# A nanobody against the discriminator of mRNA degradation

The starting design was a 121-residue nanobody (VHH) whose CDR2 lay across strands of its target, the discriminator of mRNA degradation from Straboviridae, while CDR3 and part of the framework met an adjoining loop. All structures and binding outcomes described here were computed, and none was measured.

Target sequence: MTTKDYIMMVGDQFVKRDFFGTLFLSNSDFNVTGWDSEEDAYIAKNNSAHPEIRAIARVYERTVTINYERCD

Starting nanobody: EVQLVESGGGLVQPGGSLTLSCAASGFTLGEDIMAWYRQAPGKKRELVAGIIDGDYANYMDSVKGRFTISRDNAKNSVYLQMNSLRAEDTAVYYCARSRDLKLEEETVDHWGQGTLVTVSS

Computed backbone of the complex, before any changes:
């Protein structure tokens, strides 16, 4: 099963959206915020109150492939 | 089993301070998504503060500059330092663990029993 969404990064830091909708930078790749489309990611970047995110965040496509195998 | 136990509530005068503690057991705090909620009499429970990704914190507008959420992984505990308390801060305060950065109540997987804070002359 393959799924796609979009993430943002500033350098090596991941962009995440907190519980009040504020974007912040994190060194952790756990729970990285995904956008459904490239356009939605750019809208979030351009509307961000975080000056570094707004200025230089880059959008990446994230592809996740999941395979299930029986153990016996 | 996972348990969250709050303590430190009590009666305090306006302008006073309290420190709430949340002792976690059944899991080790790490990069867990932890929060404080509160419920005043007759009102809906509301998110007060959250701490995620180790030490990133944010707050509801009415408590910014007065409240500080923190955690101590060595003590497996989360704290809420409440300063400059007001009558409007009177509520039962709940510690919570969530599965989601949005911290909607539906994503909370464990609640504490709550600790009462009363701010009154």
């Amino acid at each position: 099963m393959t799924t796609k969404d979009y993430i943002m990064m500033v350098g090596d830091q991941f962009v995440k959206r907190d519980f009040f909708g504020t974007l912040f930078l994190s060194n952790s790749d756990f729970n990285v915020t995904g956008w459904d489309s490239e356009e939605d990611a750019y809208i979030a970047k351009n509307n961000s109150a975080h000056p570094e995110i707004r200025a230089i965040a880059r959008v990446y496509e994230r592809t996740v492939t999941i395979n299930y195998e029986r153990c016996d | 089993e996972v348990q969250l136990v709050e303590s430190g509530g009590g009666l305090v005068q306006p302008g006073g301070s309290l420190t709430l503690s949340c002792a976690a057991s059944g899991f080790t705090l790490g990069e867990d998504i932890m929060a404080w909620y509160r419920q005043a009499p007759g009102k809906k429970r509301e998110l007060v503060a959250g701490i995620i990704d180790g030490d990133y914190a944010n707050y509801m507008d009415s408590v910014k500059g007065r409240f500080t959420i923190s955690r101590d992984n060595a003590k497996n505990s989360v704290y809420l330092q409440m300063n400059s308390l007001r009558a409007e801060d009177t509520a039962v305060y709940y510690c919570a663990r969530s599965r989601d950065l949005k911290l909607e109540e539906e994503t909370v997987d464990h609640w504490g029993q709550g600790t009462l804070v009363t701010v009154s002359s």

Residues are numbered sequentially along each chain, without an antibody numbering scheme. In the binder's CDR2, Ile52, Asp53, Tyr56 and Asn58 faced a mixed target surface: charged Lys16 and Asp18, polar Ser26, and aromatic Phe19, Phe20 and Phe24. Framework Leu47 rested against target Phe19 and Phe20. From CDR3, Leu103 also met Phe19, while Leu101 formed a main-chain hydrogen bond with it and lay against target Lys16 and Asn31. Glu31 of CDR1 hydrogen-bonded to target Ser28.

## CDR2 and CDR3 around target Asp18 and Phe19

Trial 1 made the replacement Y56L, at a tyrosine that hydrogen-bonded to target Asp18 and packed against both Asp18 and Phe24. The variant ranked far worse than the starting design, and no reliable bound arrangement emerged. Leucine is hydrophobic but has neither a flat ring nor a hydroxyl, so it probably could not serve an aromatic neighbour and a carboxylate at once.

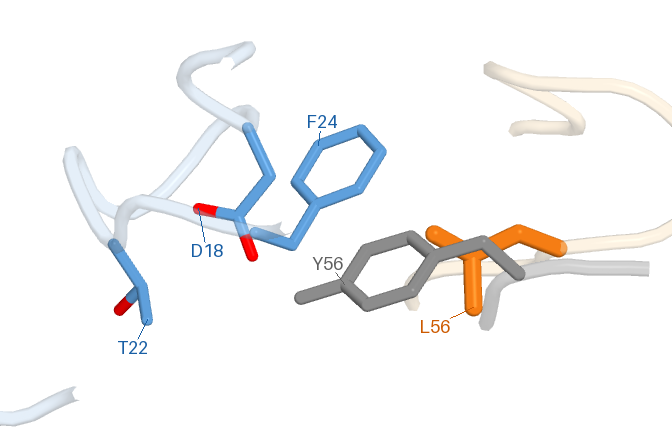
Y56L beside target Asp18, Thr22 and Phe24, with the old side chain in gray, the new one in orange and target residues in blue. Each close-up shows one of several predicted models, with close polar atoms joined by dashes; the text follows the consensus of the predictions, so the two can differ.

Trial 2 introduced K102Q in CDR3, where the lysine only grazed target Phe19. This design scored above the start and became the current lead. Gln102 hydrogen-bonded to the backbone of target Arg17. Elsewhere, binder Asn58 gained a hydrogen bond to target Thr22 and binder Met60 settled against Phe20, although binder Leu101 lost its contacts with Lys16 and Phe19. A neutral amide pairs well with exposed backbone, which may explain the predicted gain.

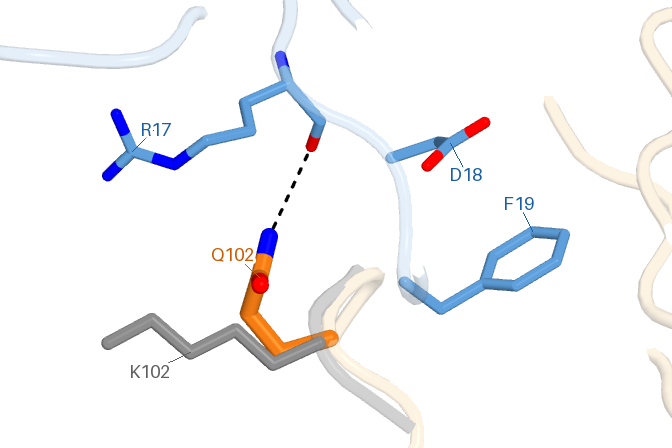
K102Q with target Arg17, Asp18 and Phe19.

With Gln102 carried forward, trial 3 tested I52R at an isoleucine that lay against target Phe19 and Phe24. The predicted loss was large, and the nanobody could not be placed with confidence. A long, positive side chain was presumably a poor match for these nonpolar rings, particularly with target Lys16 nearby.

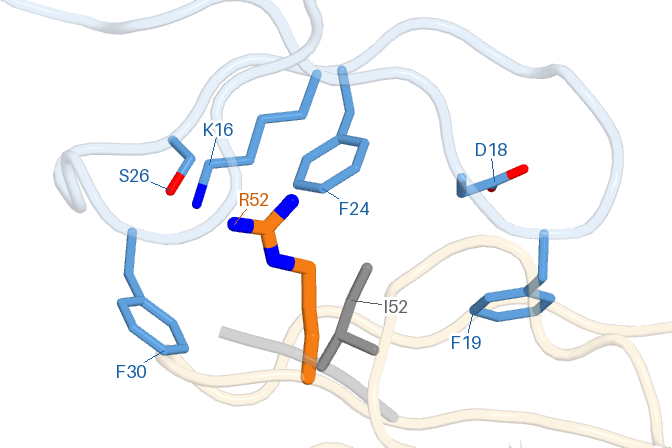
I52R laid onto the earlier design's pose, near target Lys16, Asp18, Phe19 and Phe24.

Trial 4 combined Y56M with L103W. The tyrosine had engaged target Asp18 and Phe24, and the leucine had touched Phe19. The pair scored far below the current lead and yielded no dependable complex. Methionine could not reproduce the hydroxyl's hydrogen bond, and tryptophan may have crowded the target loop, but their effects could not be separated.

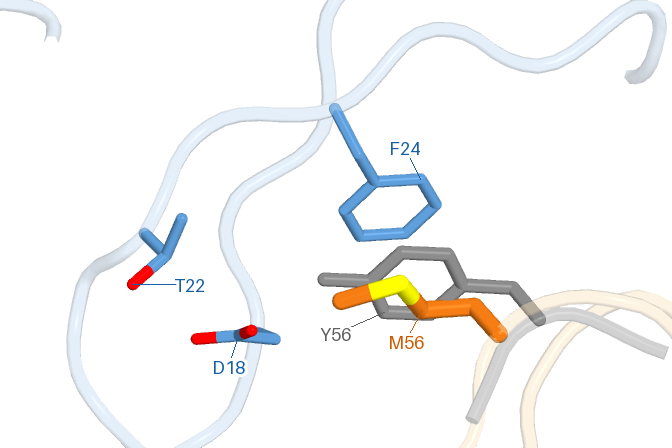
Y56M with target Asp18, Thr22 and Phe24.

In trial 5, Y56Q and Q102Y exchanged the residue types facing target Asp18 and Phe24 at one site and the Arg17 backbone at the other. The predicted effect was strongly negative, and the binding geometry was left uncertain. Both new side chains could form hydrogen bonds, suggesting that shape and reach also mattered at one or both sites.

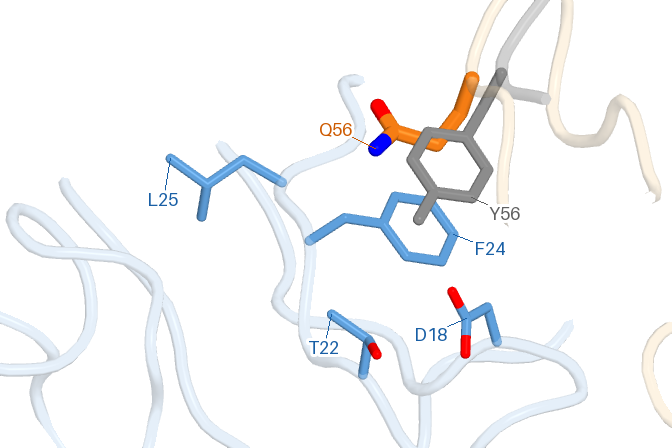
Y56Q among target Asp18, Thr22, Phe24 and Leu25.

Trial 6 paired N58R with Q102R. Binder Asn58 had hydrogen-bonded to target Asp18 and Thr22 while touching Phe19 and Phe20, and Gln102 had held the target's Arg17 backbone. The design ranked far worse than the current lead. Arg58 formed a salt bridge with Asp18 and kept both aromatic contacts, but the Thr22 bond disappeared, and Arg102 merely brushed Phe19. The new charge pair apparently did not make up for the two amides.

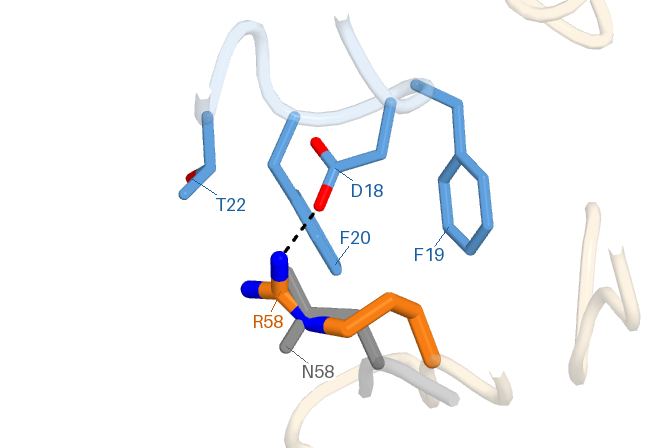
N58R with target Asp18, Phe19, Phe20 and Thr22.

## The target's Lys16 and Ser26

Trial 7 made G50M and D53Q together. The glycine had scarcely reached target Phe19, whereas the aspartate had a salt bridge to Lys16 and a hydrogen bond to Ser26. A large predicted loss followed. Met50 packed against target Asp18, but Gln53 kept neither polar link and only skimmed Ser28. Binder Ile52 and Asn58 also lost their packing on Phe19, and Gln102 its backbone bond. Both the missing charge and the added bulk could have contributed.

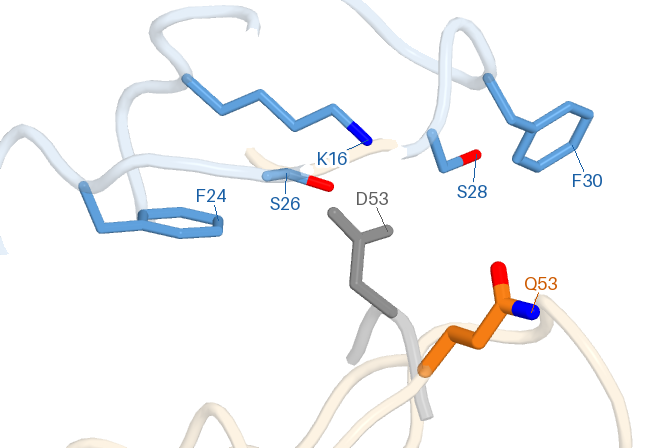
D53Q near target Lys16, Phe24, Ser26 and Ser28.

Trial 8 changed that same partner of target Lys16 and Ser26 on its own, through D53I. The variant scored below the current lead. Ile53 found no lasting contact, and renewed contacts from binder Leu101 did not compensate. A hydrocarbon side chain probably had little to offer an ammonium group and a hydroxyl.

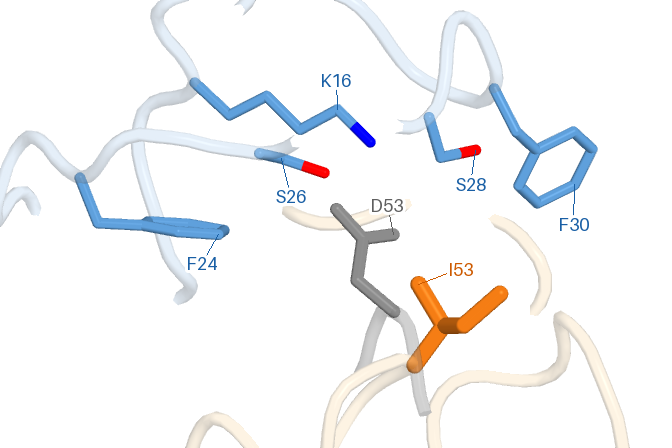
D53I near target Lys16, Phe24 and Ser26.

## The strands and loop from target Lys16 to Ser26

Trial 9 joined Y56N, at the contact with target Asp18 and Phe24, to Y59F, at a residue only marginally touching Phe20. It ranked far worse than the current lead, with no trustworthy pose to inspect. Asparagine may have been too short to stand in for Tyr56, although a cost from the second replacement could not be excluded.

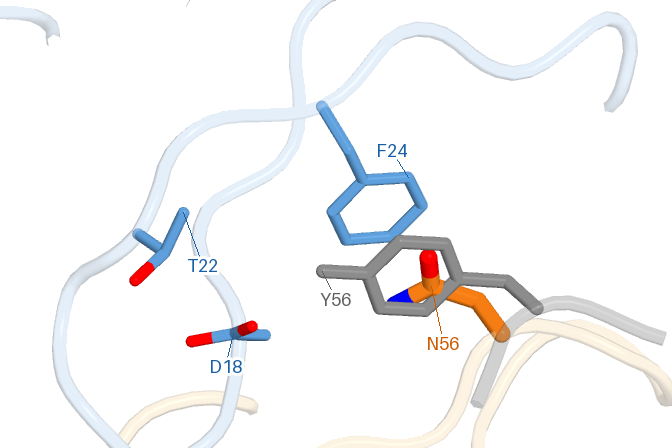
Y56N with target Asp18, Thr22 and Phe24.

In trial 10, N58L replaced the amide that bonded to target Asp18 and Thr22 alongside Phe19 and Phe20. The predicted effect was negative. Leu58 still lay against both rings but made neither hydrogen bond, and binder Ile52 lost its packing on Phe19 and Phe24. Since leucine and asparagine have similar shapes, the polar end of the side chain seemed to be what mattered.

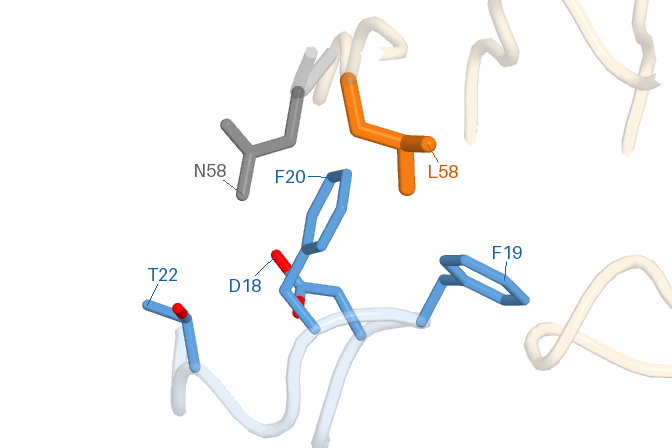
N58L with target Asp18, Phe19, Phe20 and Thr22.

Trial 11 applied Q102I to the glutamine bonded to the backbone of target Arg17. This design ranked worse than the current lead. Ile102 had no persistent partner and little else changed, which supported the inference that the glutamine's hydrogen bond was useful.

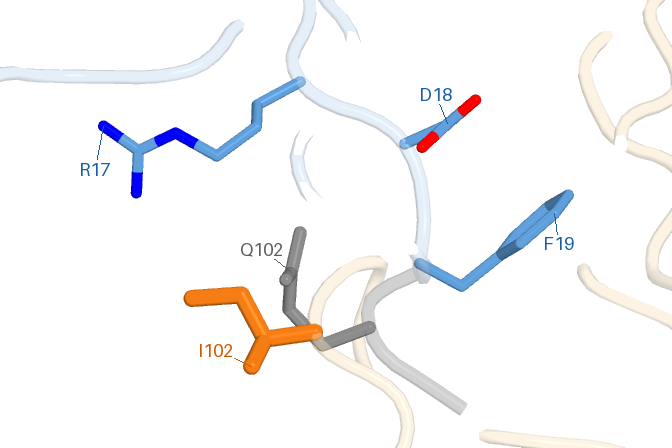
Q102I with target Arg17, Asp18 and Phe19.

Trial 12 made the adjacent replacements I51L and I52L. Of the two isoleucines, only the second had steady contacts, with target Phe19 and Phe24. The ranking was essentially unchanged, and the current lead was retained. Leu52 kept both contacts and added target Asp18, while binder Asn58 lost its Thr22 bond and Leu47 its Phe20 contact. Position 52 appeared to tolerate different branching in a hydrophobic side chain of the same size.

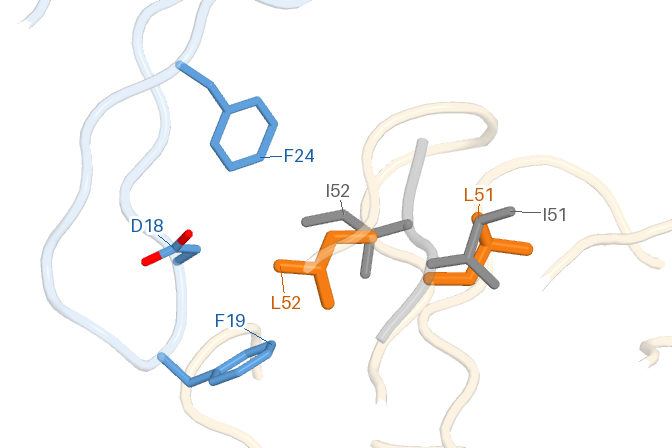
I51L and I52L with target Asp18, Phe19 and Phe24.

Trial 13 combined D53H with Y56L, altering the partner of target Lys16 and Ser26 along with that of Asp18 and Phe24. It scored far below the current lead and gave no convincing bound structure. Y56L alone had caused a large predicted loss in the starting design, so this result said little about histidine.

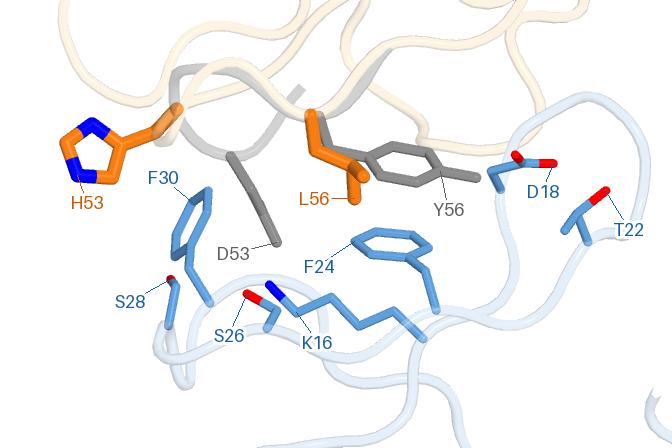
D53H and Y56L laid onto the earlier design's pose, near target Lys16, Asp18, Phe24 and Ser26.

Trial 14 tested Y56V alone, again at the ring lying against target Asp18 and Phe24. The predicted effect was strongly negative, and the nanobody's position could not be established. Valine, short and without a hydrogen-bond donor, probably left both of the tyrosine's roles unfilled.

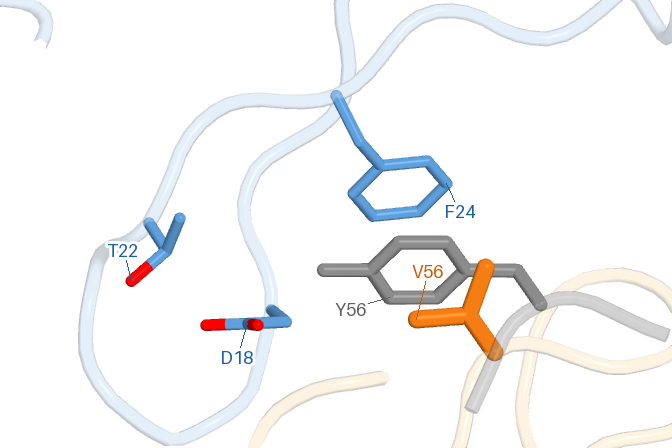
Y56V with target Asp18, Thr22 and Phe24.

In trial 15, D53S put a small hydroxyl in place of the carboxylate that linked target Lys16 and Ser26. The result was a predicted loss. Ser53 made only glancing contact with target Phe24 and Ser26, and the rest of the interface held. Polarity alone therefore seemed insufficient without the charge and reach of aspartate.

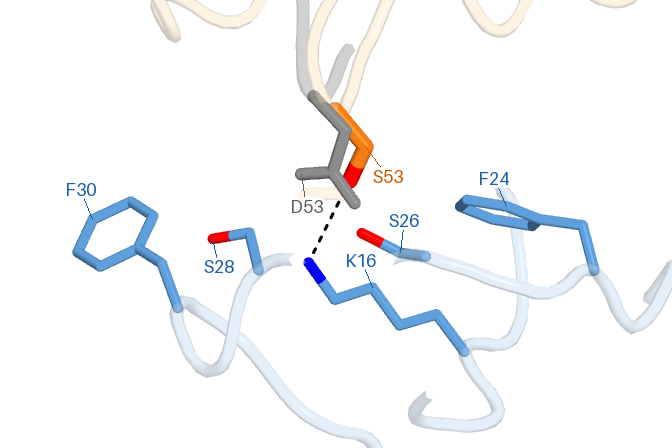
D53S near target Lys16, Phe24 and Ser26.

## CDR3 beside target Arg17 and Asn31

Trial 16 brought together Q102G and T107E. The glutamine had bonded to the target's Arg17 backbone, while the threonine had no regular contact. The variant scored below the current lead. Gly102 hardly touched target Phe19, and Glu107 remained unengaged. The missing hydrogen bond or a more flexible loop could explain this, though the added charge was not tested separately.

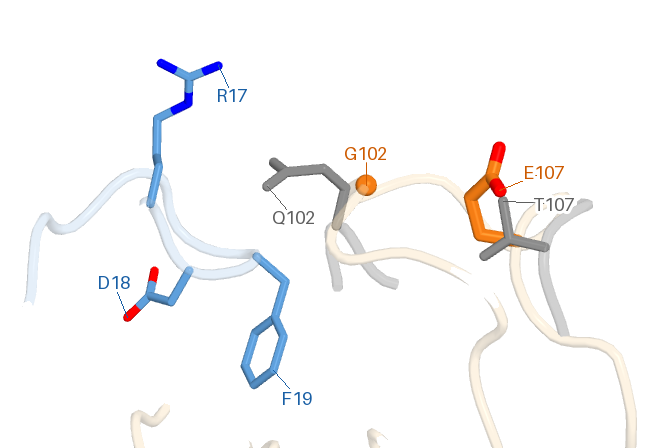
Q102G and T107E with target Arg17, Asp18 and Phe19.

Trial 17 paired Y59M with L101D. The tyrosine had lightly brushed target Phe20, and the leucine had packed against Asn31. The design ranked better and became the current lead, carrying both replacements forward. Met59 still only brushed Phe20, Asp101 made faint contact with Phe19 and Asn31, and binder Asn58 lost its packing on Phe20. These contacts did not explain the predicted gain, and neither replacement could be credited alone.

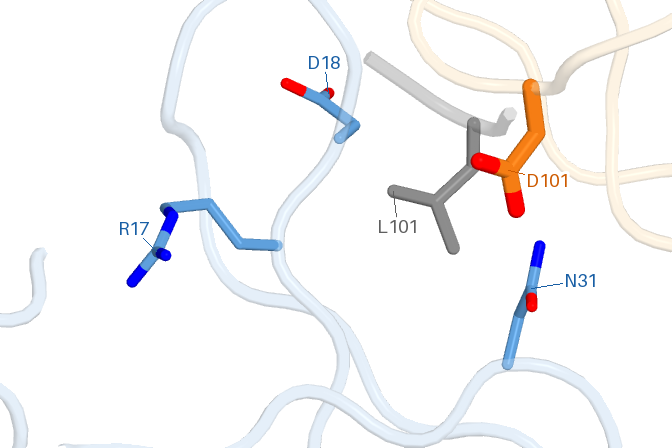
L101D with target Arg17, Asp18 and Asn31.

Trial 18 restored the tyrosine at the fringe of target Phe20 through M59Y and added Q102E at the contact with the Arg17 backbone. Relative to the new lead, the predicted effect was negative. Tyr59 remained peripheral, and Glu102 lost the backbone bond, just grazing target Phe19. Glutamate resembles glutamine in shape but lacks its hydrogen-bond donor, a plausible cause, although the reversion may also have counted.

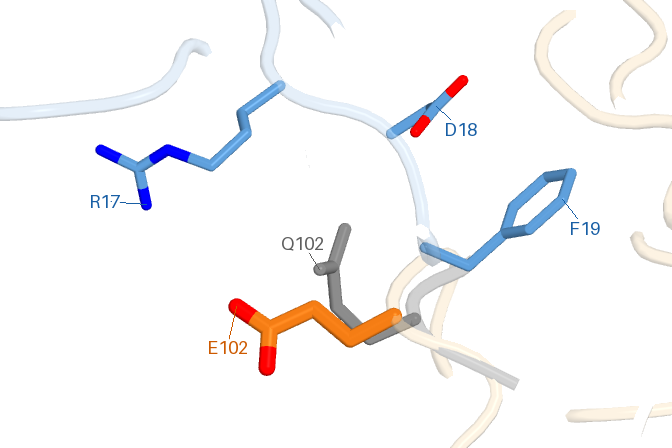
Q102E with target Arg17, Asp18 and Phe19.

Trial 19 made D100E, lengthening an acidic side chain that only just reached target Asn31. It scored far below the current lead. Glu100 touched Asn31 just as lightly, and binder Asn58 regained its contact with target Phe20, so the contacts offered no explanation. The shorter aspartate may have helped to shape CDR3.

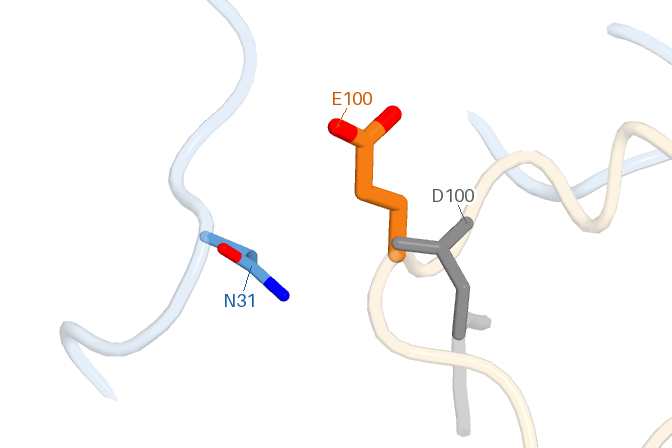
D100E beside target Asn31.

## The interface as a whole

The best design overall came from trial 17 and carried K102Q, Y59M and L101D. It ranked far better than the start, and its interface was predicted with moderate confidence.

Final nanobody: EVQLVESGGGLVQPGGSLTLSCAASGFTLGEDIMAWYRQAPGKKRELVAGIIDGDYANMMDSVKGRFTISRDNAKNSVYLQMNSLRAEDTAVYYCARSRDDQLEEETVDHWGQGTLVTVSS

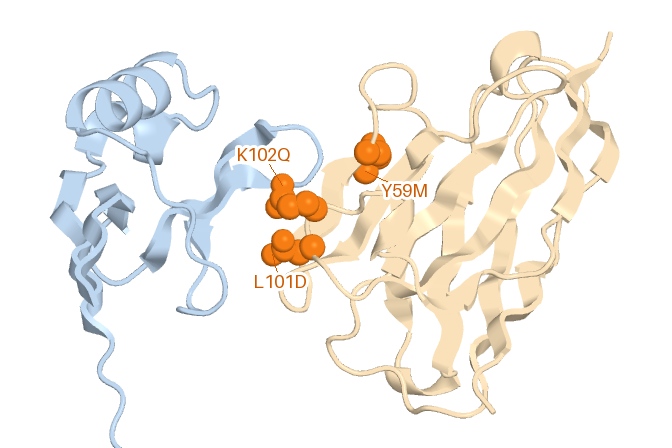
The whole final complex, with the target in pale blue, the binder in pale orange and the side chains changed by K102Q, Y59M and L101D as orange spheres.

The predictions favored a binder that covered the target's Phe19, Phe20 and Phe24 while satisfying the polar groups around them. In CDR2, this meant tyrosine at position 56, with a ring for target Phe24 and a hydroxyl for Asp18. It also meant aspartate at 53 for target Lys16 and Ser26, asparagine at 58 for Asp18 and Thr22, and a medium-sized aliphatic residue, isoleucine or leucine, at 52. In CDR3, glutamine was preferred at 102, where it reached the target's Arg17 backbone. Binder Leu47, Met60 and Leu103 completed the nonpolar cover, though none was varied alone, and Met59 and Asp101 were supported only as a pair.

The predictions disfavored aliphatic substitutes for the binder's Tyr56, arginine at 52, removal of the charge at 53, loss of the amides at 58 and 102, and even the small extension of Asp100 to glutamate. At the polar sites, they consistently preferred a side chain with suitable length and hydrogen-bonding groups to one that was merely hydrophobic.